# Mutating a nanobody against thiosulfate sulfurtransferase PspE

The site on PspE, a thiosulfate sulfurtransferase from Eubacteriales, posed a problem of mixed chemistry. Aromatic and aliphatic side chains lay beside charged ones and exposed backbone, so a nanobody had to cover greasy surface without stranding polar groups. All structures and outcomes here were computed, and nothing was measured in a lab.

Target sequence: MEFETISPREIDAYLFREGYVVIDLREPREFRKLHLKGAVCIPYEQLEEGVRFLRNQILILYCERGGTSLMAARELSEKGYRVKTMIGGIQAYQGRNSESYIGGGT

Starting nanobody: QVQLVETGGGLVQPGGSLRLSCTASGFTFIGFIMTWYRQAPGKQRELVAVIITNNGRTNYTDSVRGRFTISRDNTKNMVYLQMNSLKPEDTAVYYCNVLYGESWGQGTQVTVSS

Here is the predicted structure of the unmutated complex.
């Protein structure tokens, strides 16, 4: 099954969109430092278990630099999930929809 | 270090209700999938309910669907399990955790007996 790649400019369209779940594949420590608003943290090692609860959702994956999320998108697509991956990971994101849980706010 | 505290367990008659609560220190629940598990004597720990804290979507194991409700309060960093129509087979220690969490709290005992 094929999967789609998306650019960092495109991810904002999915962050709060019904029917879509944006998934940060990094570890919780990195997620808390900086992540995309609306994303759910599911570390790659737990991804297969975690996505079972996301049936009928289109999954948008990202990681730090895009490599892990590309590999994960291929793996999940082969298992029948509808999936997209963000090229360049969060490092390439230049929009306004990032946040931190440790940087000084509630 | 993430620390999880479960409360609200107790002894209840069949058909009764209990509400479990889960809090954490050193960790913010928003952005994670939170779970309730249970472990009956002599059995493996089993998943009971999950909630995606960002949007509130839930799922349940079949044996509790329609009787249990997981919910959260992001402003209080709390997750709850409302358990209605309790049955003896619900007797277990109940634990909360993130879906992939490796550290466990002490749990809270739920005993359903006449």
């Amino acid at each position: 099954m094929e999967f789609e790649t998306i650019s960092p400019r495109e991810i904002d369209a999915y962050l709060f969109r019904e029917g879509y779940v944006v998934i940060d594949l990094r570890e919780p420590r990195e997620f808390r430092k900086l992540h995309l608003k609306g994303a759910v943290c599911i570390p790659y090692e737990q991804l297969e278990e975690g996505v079972r609860f996301l049936r009928n959702q289109i999954l948008i994956l990202y990681c730090e630099r895009g490599g892990t999320s590309l590999m994960a998108a291929r793996e999940l697509s082969e298992k029948g999930y509808r999936v997209k991956t963000m090229i360049g990971g969060i490092q390439a994101y230049q929009g306004r929809n990032s946040e931190s849980y440790i940087g000084g706010g509630t | 270090q993430v620390q999880l505290v479960e409360t609200g367990g107790g002894l209840v008659q069949p058909g009764g209700s209990l509400r479990l609560s889960c809090t954490a220190s050193g960790f913010t629940f928003i952005g994670f999938i939170m779970t309730w598990y249970r472990q009956a004597p002599g059995k493996q720990r089993e998943l009971v309910a999950v909630i995606i804290t960002n949007n509130g979507r839930t799922n349940y194991t079949d044996s509790v669907r329609g009787r249990f409700t997981i919910s959260r309060d992001n402003t209080k960093n709390m997750v709850y399990l409302q358990m209605n129509s309790l049955k003896p087979e619900d007797t277990a220690v109940y634990y909360c955790n993130v879906l992939y969490g490796e550290s466990w709290g002490q749990g809270t005992q739920v005993t359903v007996s006449s």

Numbering is sequential along each chain, not an antibody scheme. Mutations always refer to the binder. Each candidate was made from and compared with the working design, the best one up to that point.

## I33S+L99S+Y100V

The binder bearing I33S+L99S+Y100V was predicted to stick far worse than the starting design. In CDR1, I33 had packed on target V40 and I42. In CDR3, L99 had covered target F53, and Y100 had met target P28, P43 and Q46. No reliable pose emerged, perhaps because so much hydrophobic surface went at once.

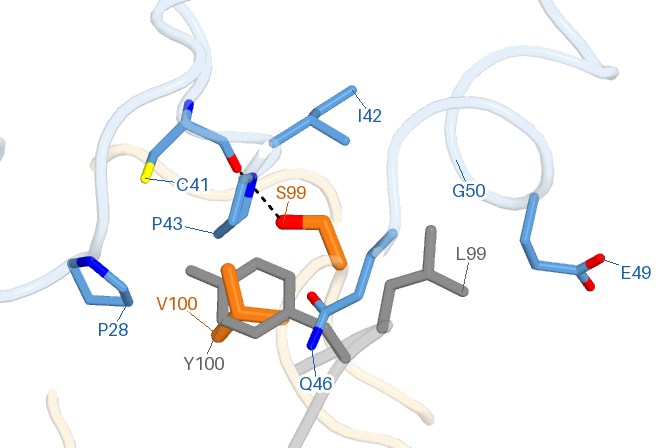
Y100V and L99S near target P28, P43, Q46 and E49, with old side chains gray, new ones orange and target residues blue. The close-ups each come from a single predicted structure, whose polar contacts are dashed; only those that persist from model to model count as bonds in the text.

## G31R+N59R+Y100S

The G31R+N59R+Y100S variant looked like a far worse binder in the model. CDR1's G31 had made a backbone-to-backbone hydrogen bond with target C41, CDR2's N59 had touched target F53, and Y100 had lain by target P43. The complex was too uncertain to show which mutation mattered.

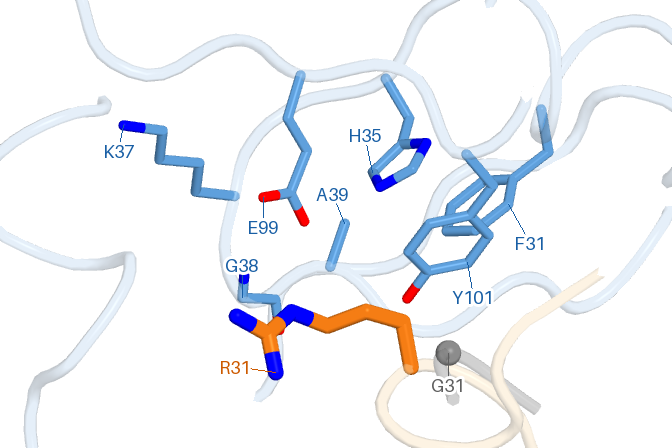
G31R near target F31, H35, A39 and Y101.

## F32D+I52P+R57Q

With F32D+I52P+R57Q, predicted binding weakened sharply. CDR1's F32 had packed on target P28, F31 and C41. In CDR2, I52 had met target L54, while R57 had formed a salt bridge with target E18 and a hydrogen bond with target Q57. No dependable pose remained. Aspartate on a nonpolar patch and proline in a strand were both plausible liabilities.

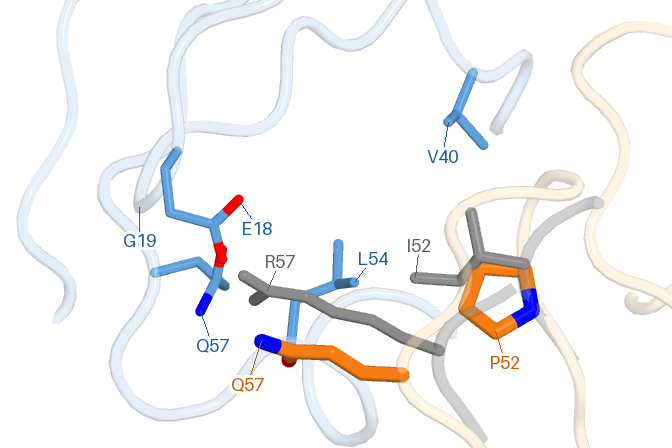
R57Q and I52P, laid onto the earlier design's pose, near target E18, V40, L54 and Q57.

## Y100S

The binder bearing Y100S was predicted to stick better and became the working design. Tyrosine had spanned target P28, P43 and Q46, whereas serine kept only Q46, and binder L99 gained packing on target E49. Less bulk may have let CDR3 settle more comfortably.

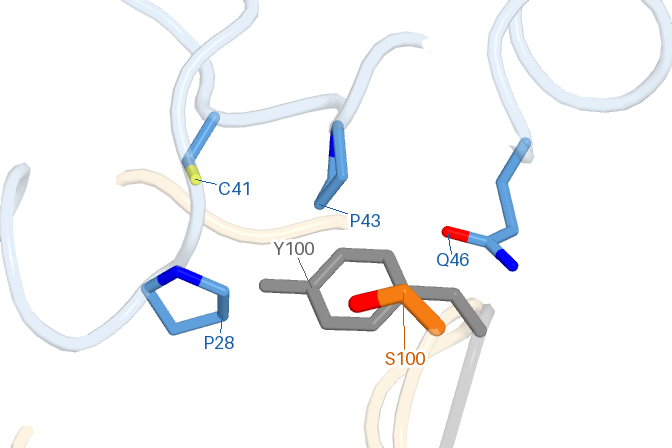
Y100S near target P28, C41, P43 and Q46.

## I33T

The I33T variant looked far weaker in the prediction. I33 had packed on target I42, and with threonine the binder could not be placed reliably. Threonine is also branched but is shorter and carries a hydroxyl, so this spot probably needed isoleucine's nonpolar reach.

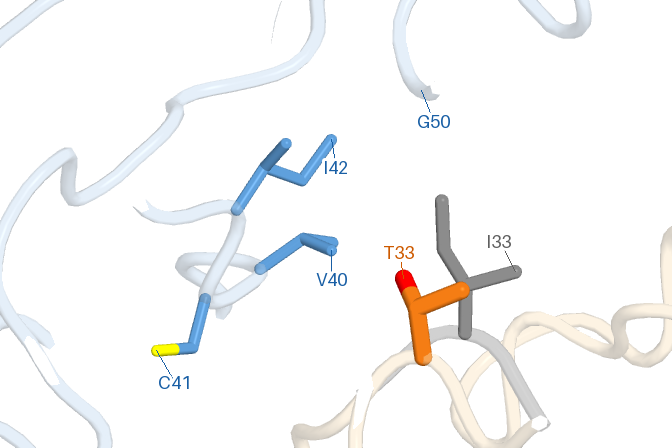
I33T near target V40, C41, I42 and G50.

## F27G+G31K+F32Y

With F27G+G31K+F32Y, modelled binding fell steeply. These CDR1 mutations removed a ring that grazed target R32, put a long cation at the backbone link to target C41, and added a hydroxyl to the ring against target P28 and F31. Without a trustworthy pose, their effects could not be separated.

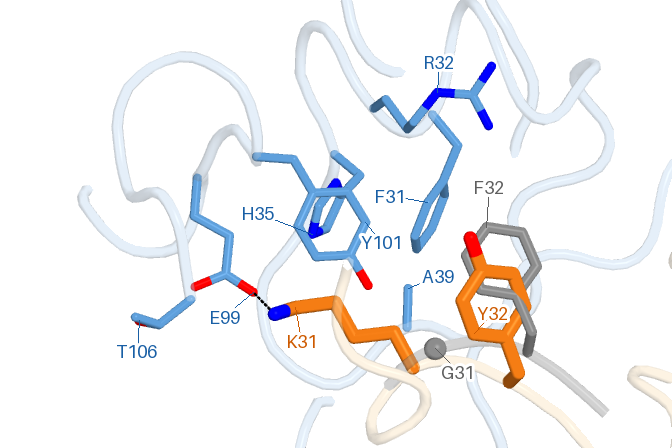
G31K and F32Y near target F31, R32, H35 and Y101.

## G31Y+N54E+N59W

The binder bearing G31Y+N54E+N59W was expected to stick far worse. G31 had paired with target C41, and N59 had touched target F53. CDR2's N54 had packed on target V40 and hydrogen-bonded to the backbone of target G38 and A39. Glutamate lacks asparagine's hydrogen-bond donor, but the pose was too doubtful to confirm that as a cause.

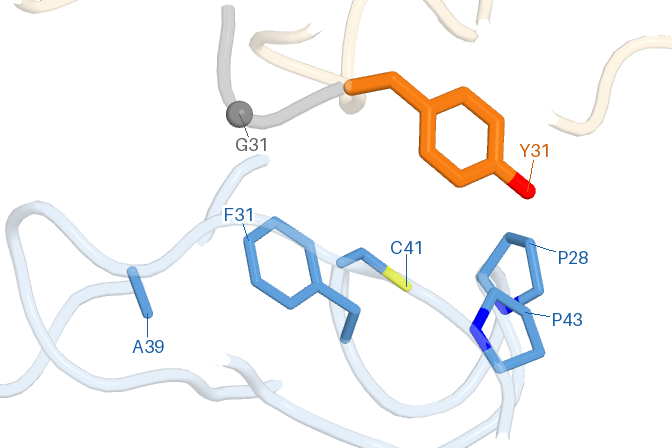
G31Y near target P28, F31, A39 and C41.

## G31Y

The G31Y variant also looked like a far worse binder in the model. Tyrosine kept the backbone bond to target C41 and added packing on target F31, H35 and Y101. However, the pose shifted: binder F32 lost target F31, and binder I30 lost its hydrogen bond to target Y101. Glycine probably allowed a close approach that new contacts could not replace.

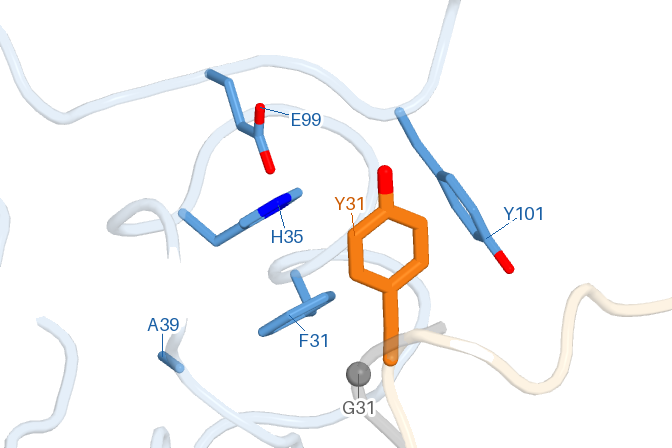
G31Y near target F31, H35, A39 and Y101.

## M34I+N54P+L99V

With M34I+N54P+L99V, predicted binding improved, and all three were carried forward. CDR1 position 34 had no steady target contact before or after. Proline traded N54's hydrogen bonds for packing on target G38 while keeping V40, and valine still met target E49. Binder I33 gained target G50 and F53, although binder N59 lost F53. A stiffer CDR2 or smaller CDR3 side chain may have helped, but neither was tested alone.

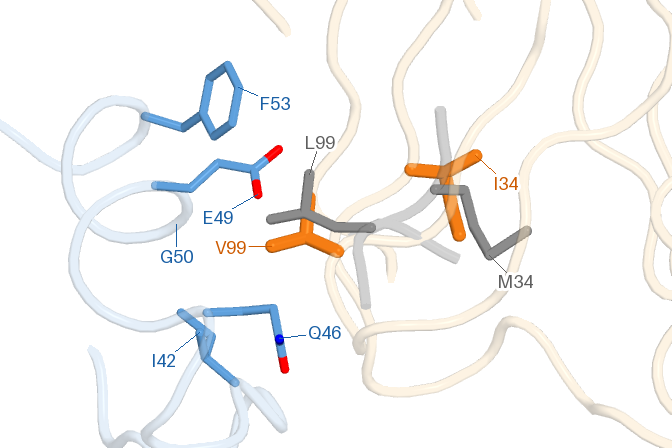
L99V and M34I, with target I42, E49, G50 and F53.

## G31W+V50W+R57T

The binder bearing G31W+V50W+R57T was predicted to stick far worse. W31 added packing on target F31, R32, H35 and Y101. CDR2's W50 met target F53 as valine had, and T57 lost the hydrogen bond to target Q57. The pose moved and binder F32 again lost target F31, echoing G31Y.

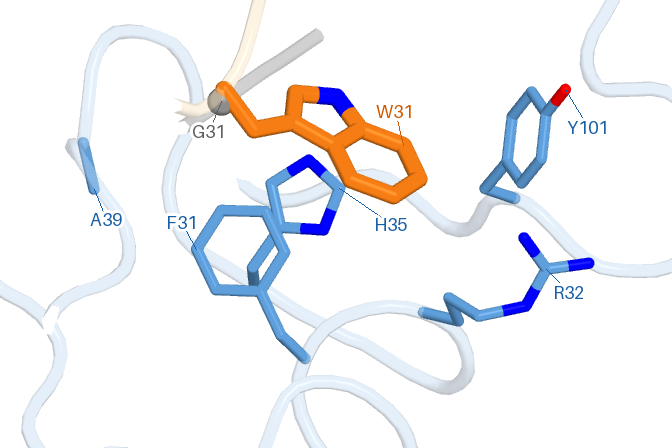
G31W near target F31, R32, H35 and Y101.

## I33Y+V99N+S100F

The I33Y+V99N+S100F variant looked much weaker in the calculation. Y33 gained a hydrogen bond to the backbone of target G50 but lost target F53. N99 exchanged packing on target E49 for a hydrogen bond to target C41's backbone, and F100 reached target E49 and F53. The new polar bonds apparently did not compensate for the rearranged packing.

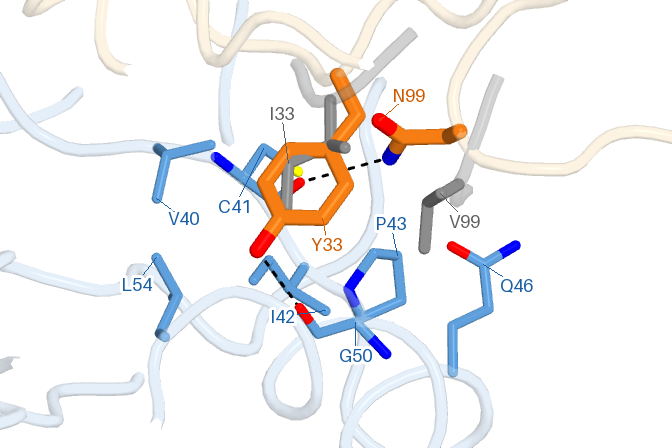
I33Y and V99N near target V40, C41, I42 and G50.

## I52T+S100D+G101D

With I52T+S100D+G101D, computed binding weakened greatly. T52 retained target V40 and L54, D100 packed on target Q46, and D101 lost glycine's faint touch there. Binder I33 lost target G50 and F53. Two new CDR3 carboxylates near target E49 may have been repelled.

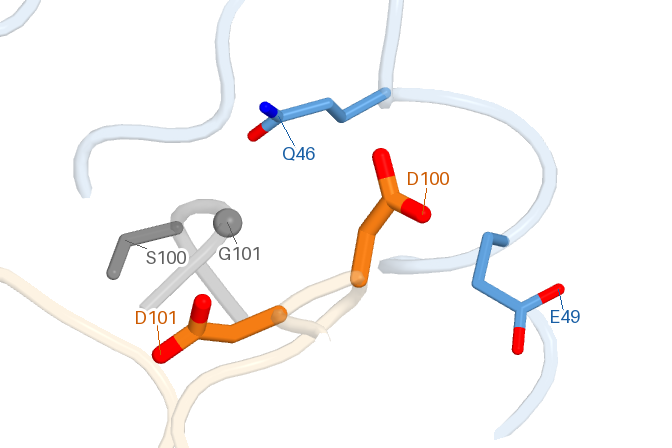
S100D and G101D near target Q46 and E49, with the old binder laid onto the new pose.

## F32V

The binder bearing F32V was predicted to stick far worse. Phenylalanine had packed on target P28, F31 and C41, while valine merely brushed target V40. It was probably too short to fill the space left by the ring.

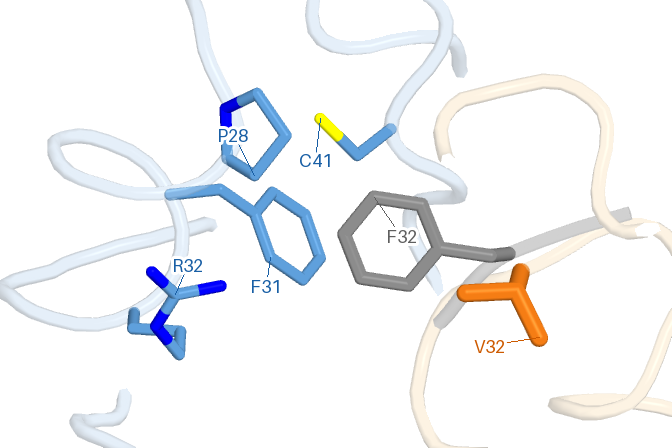
F32V near target P28, F31, R32 and C41.

## S100Y

The S100Y variant looked like a worse binder in the model. Tyrosine restored packing on target P28, P43 and Q46, which serine only skimmed. Yet binder F27, F32 and I33 lost target R32, F31 and G50, respectively, suggesting that bulk in CDR3 disturbed the seating of CDR1.

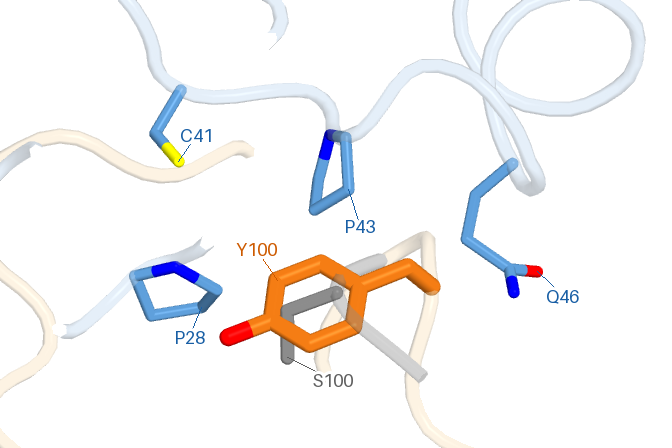
S100Y near target P28, C41, P43 and Q46.

## T28S+I30Y+V99T

With T28S+I30Y+V99T, predicted binding dropped sharply. In CDR1, S28 turned a slight touch on target R32 into a backbone hydrogen bond and also bonded to target Y101. Y30 kept packing on target Y101 and added a hydrogen bond to target E99. T99 moved from target E49 to G50, while binder I33 lost target G50 and F53, possibly outweighing the polar gains.

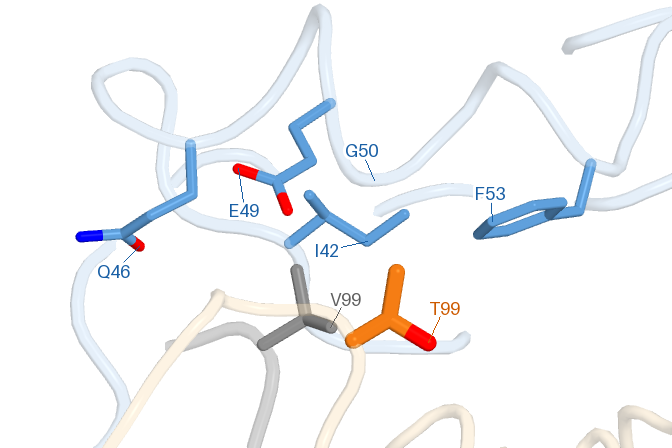
V99T near target I42, E49, G50 and F53.

## T28I+I33T+V99I

The binder bearing T28I+I33T+V99I was expected to stick far worse. T28 had grazed target R32, V99 had met target E49, and I33 had covered target V40, I42, G50 and F53. No credible pose was found. Given its earlier result alone, I33T was the likeliest cause.

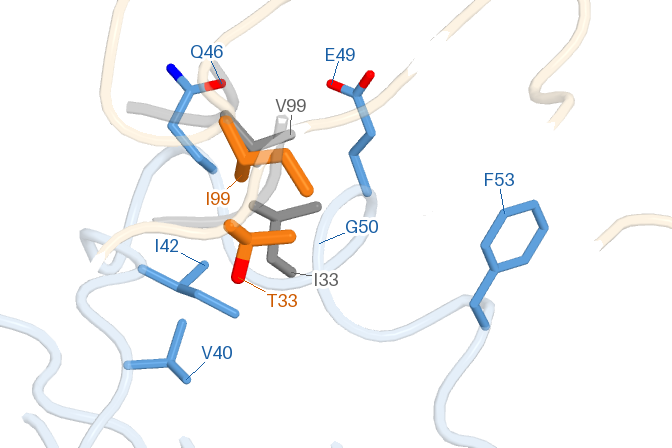
V99I and I33T near target V40, I42, E49 and F53.

## R57T

The R57T variant looked like neither a better nor a worse binder in the prediction, and it was not kept. Arginine's hydrogen bond to target Q57 disappeared, and threonine made no steady contact. That bond and the positive charge therefore seemed dispensable.

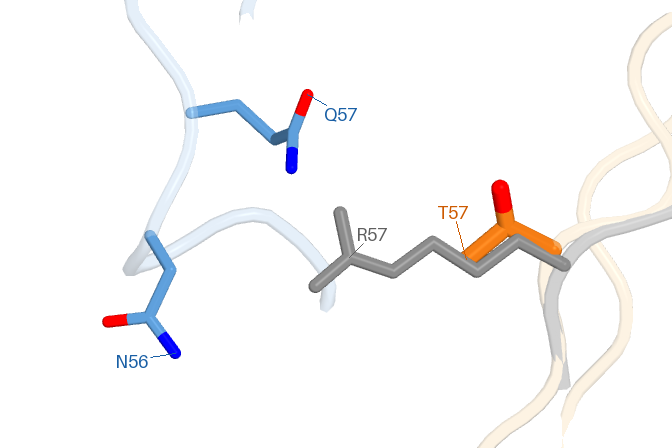
R57T near target N56 and Q57.

## S100F

With S100F, modelled binding weakened. Phenylalanine packed on target P28, P43 and Q46 where serine had hardly reached, but binder I33 lost target G50 and F53, and binder F27 lost target R32. The resemblance to S100Y implicated ring bulk rather than tyrosine's hydroxyl.

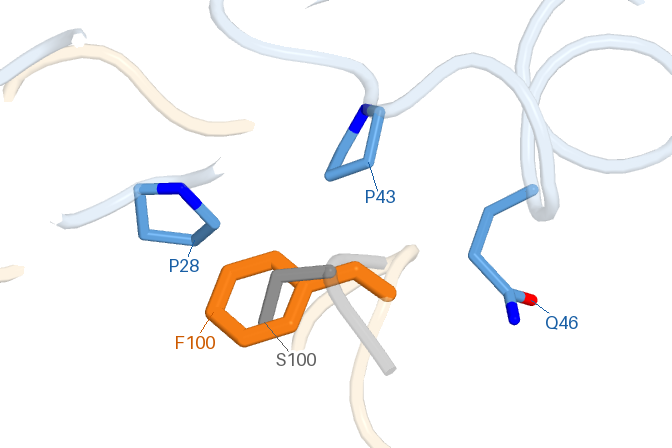
S100F near target P28, P43 and Q46.

## F27Y+F29I+R57I

The binder bearing F27Y+F29I+R57I was predicted to stick better and became the working design. Y27 still packed on target R32, CDR1 position 29 remained without steady contact, and I57 packed on target Q57 instead of hydrogen-bonding to it. Binder T28 gained target R32 and Y101, binder E102 gained target P28, and binder I30 lost target Y101. These changes did not reveal which mutation helped.

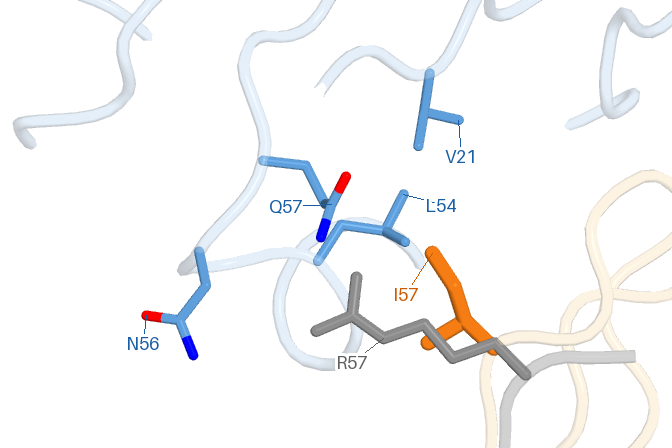
R57I near target V21, L54, N56 and Q57.

## The resulting design and its interface

The best design overall carried F27Y+F29I+M34I+N54P+R57I+L99V+Y100S. It had a confidently modelled interface and was predicted to bind far better than the start.

Final nanobody: QVQLVETGGGLVQPGGSLRLSCTASGYTIIGFIITWYRQAPGKQRELVAVIITPNGITNYTDSVRGRFTISRDNTKNMVYLQMNSLKPEDTAVYYCNVVSGESWGQGTQVTVSS

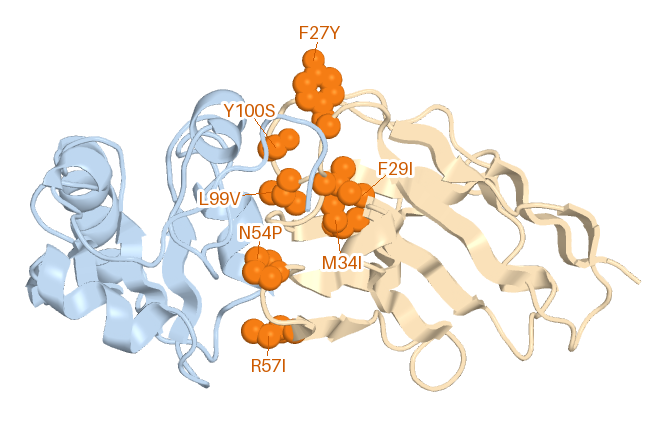
The final complex, with the target pale blue, the binder pale orange and side chains that differ from the start as orange spheres.

The predictions favored an interface centered on CDR1, where single mutations gave clear evidence. They favored glycine at binder position 31, paired with target C41's backbone, an aromatic ring at 32 against target P28 and F31, and isoleucine at 33 against target I42, G50 and F53. In CDR3, they preferred small serine at 100 to either ring tested.

Other contacts were less directly tested. Binder T35, L47 and V50 surrounded target F53, I52 and P54 covered target V40, and V99 met target E49. Target R32 received packing from binder Y27, a backbone hydrogen bond from T28 and a salt bridge from E102. Binder position 57 did not appear to need a charge.

The predictions argued against bulk at binder positions 31 and 100, shrinking 32, a polar residue at 33 and, less certainly, added acids near target E49. Extra contacts repeatedly accompanied weaker predicted binding when they came at the expense of the packing by binder F32 and I33.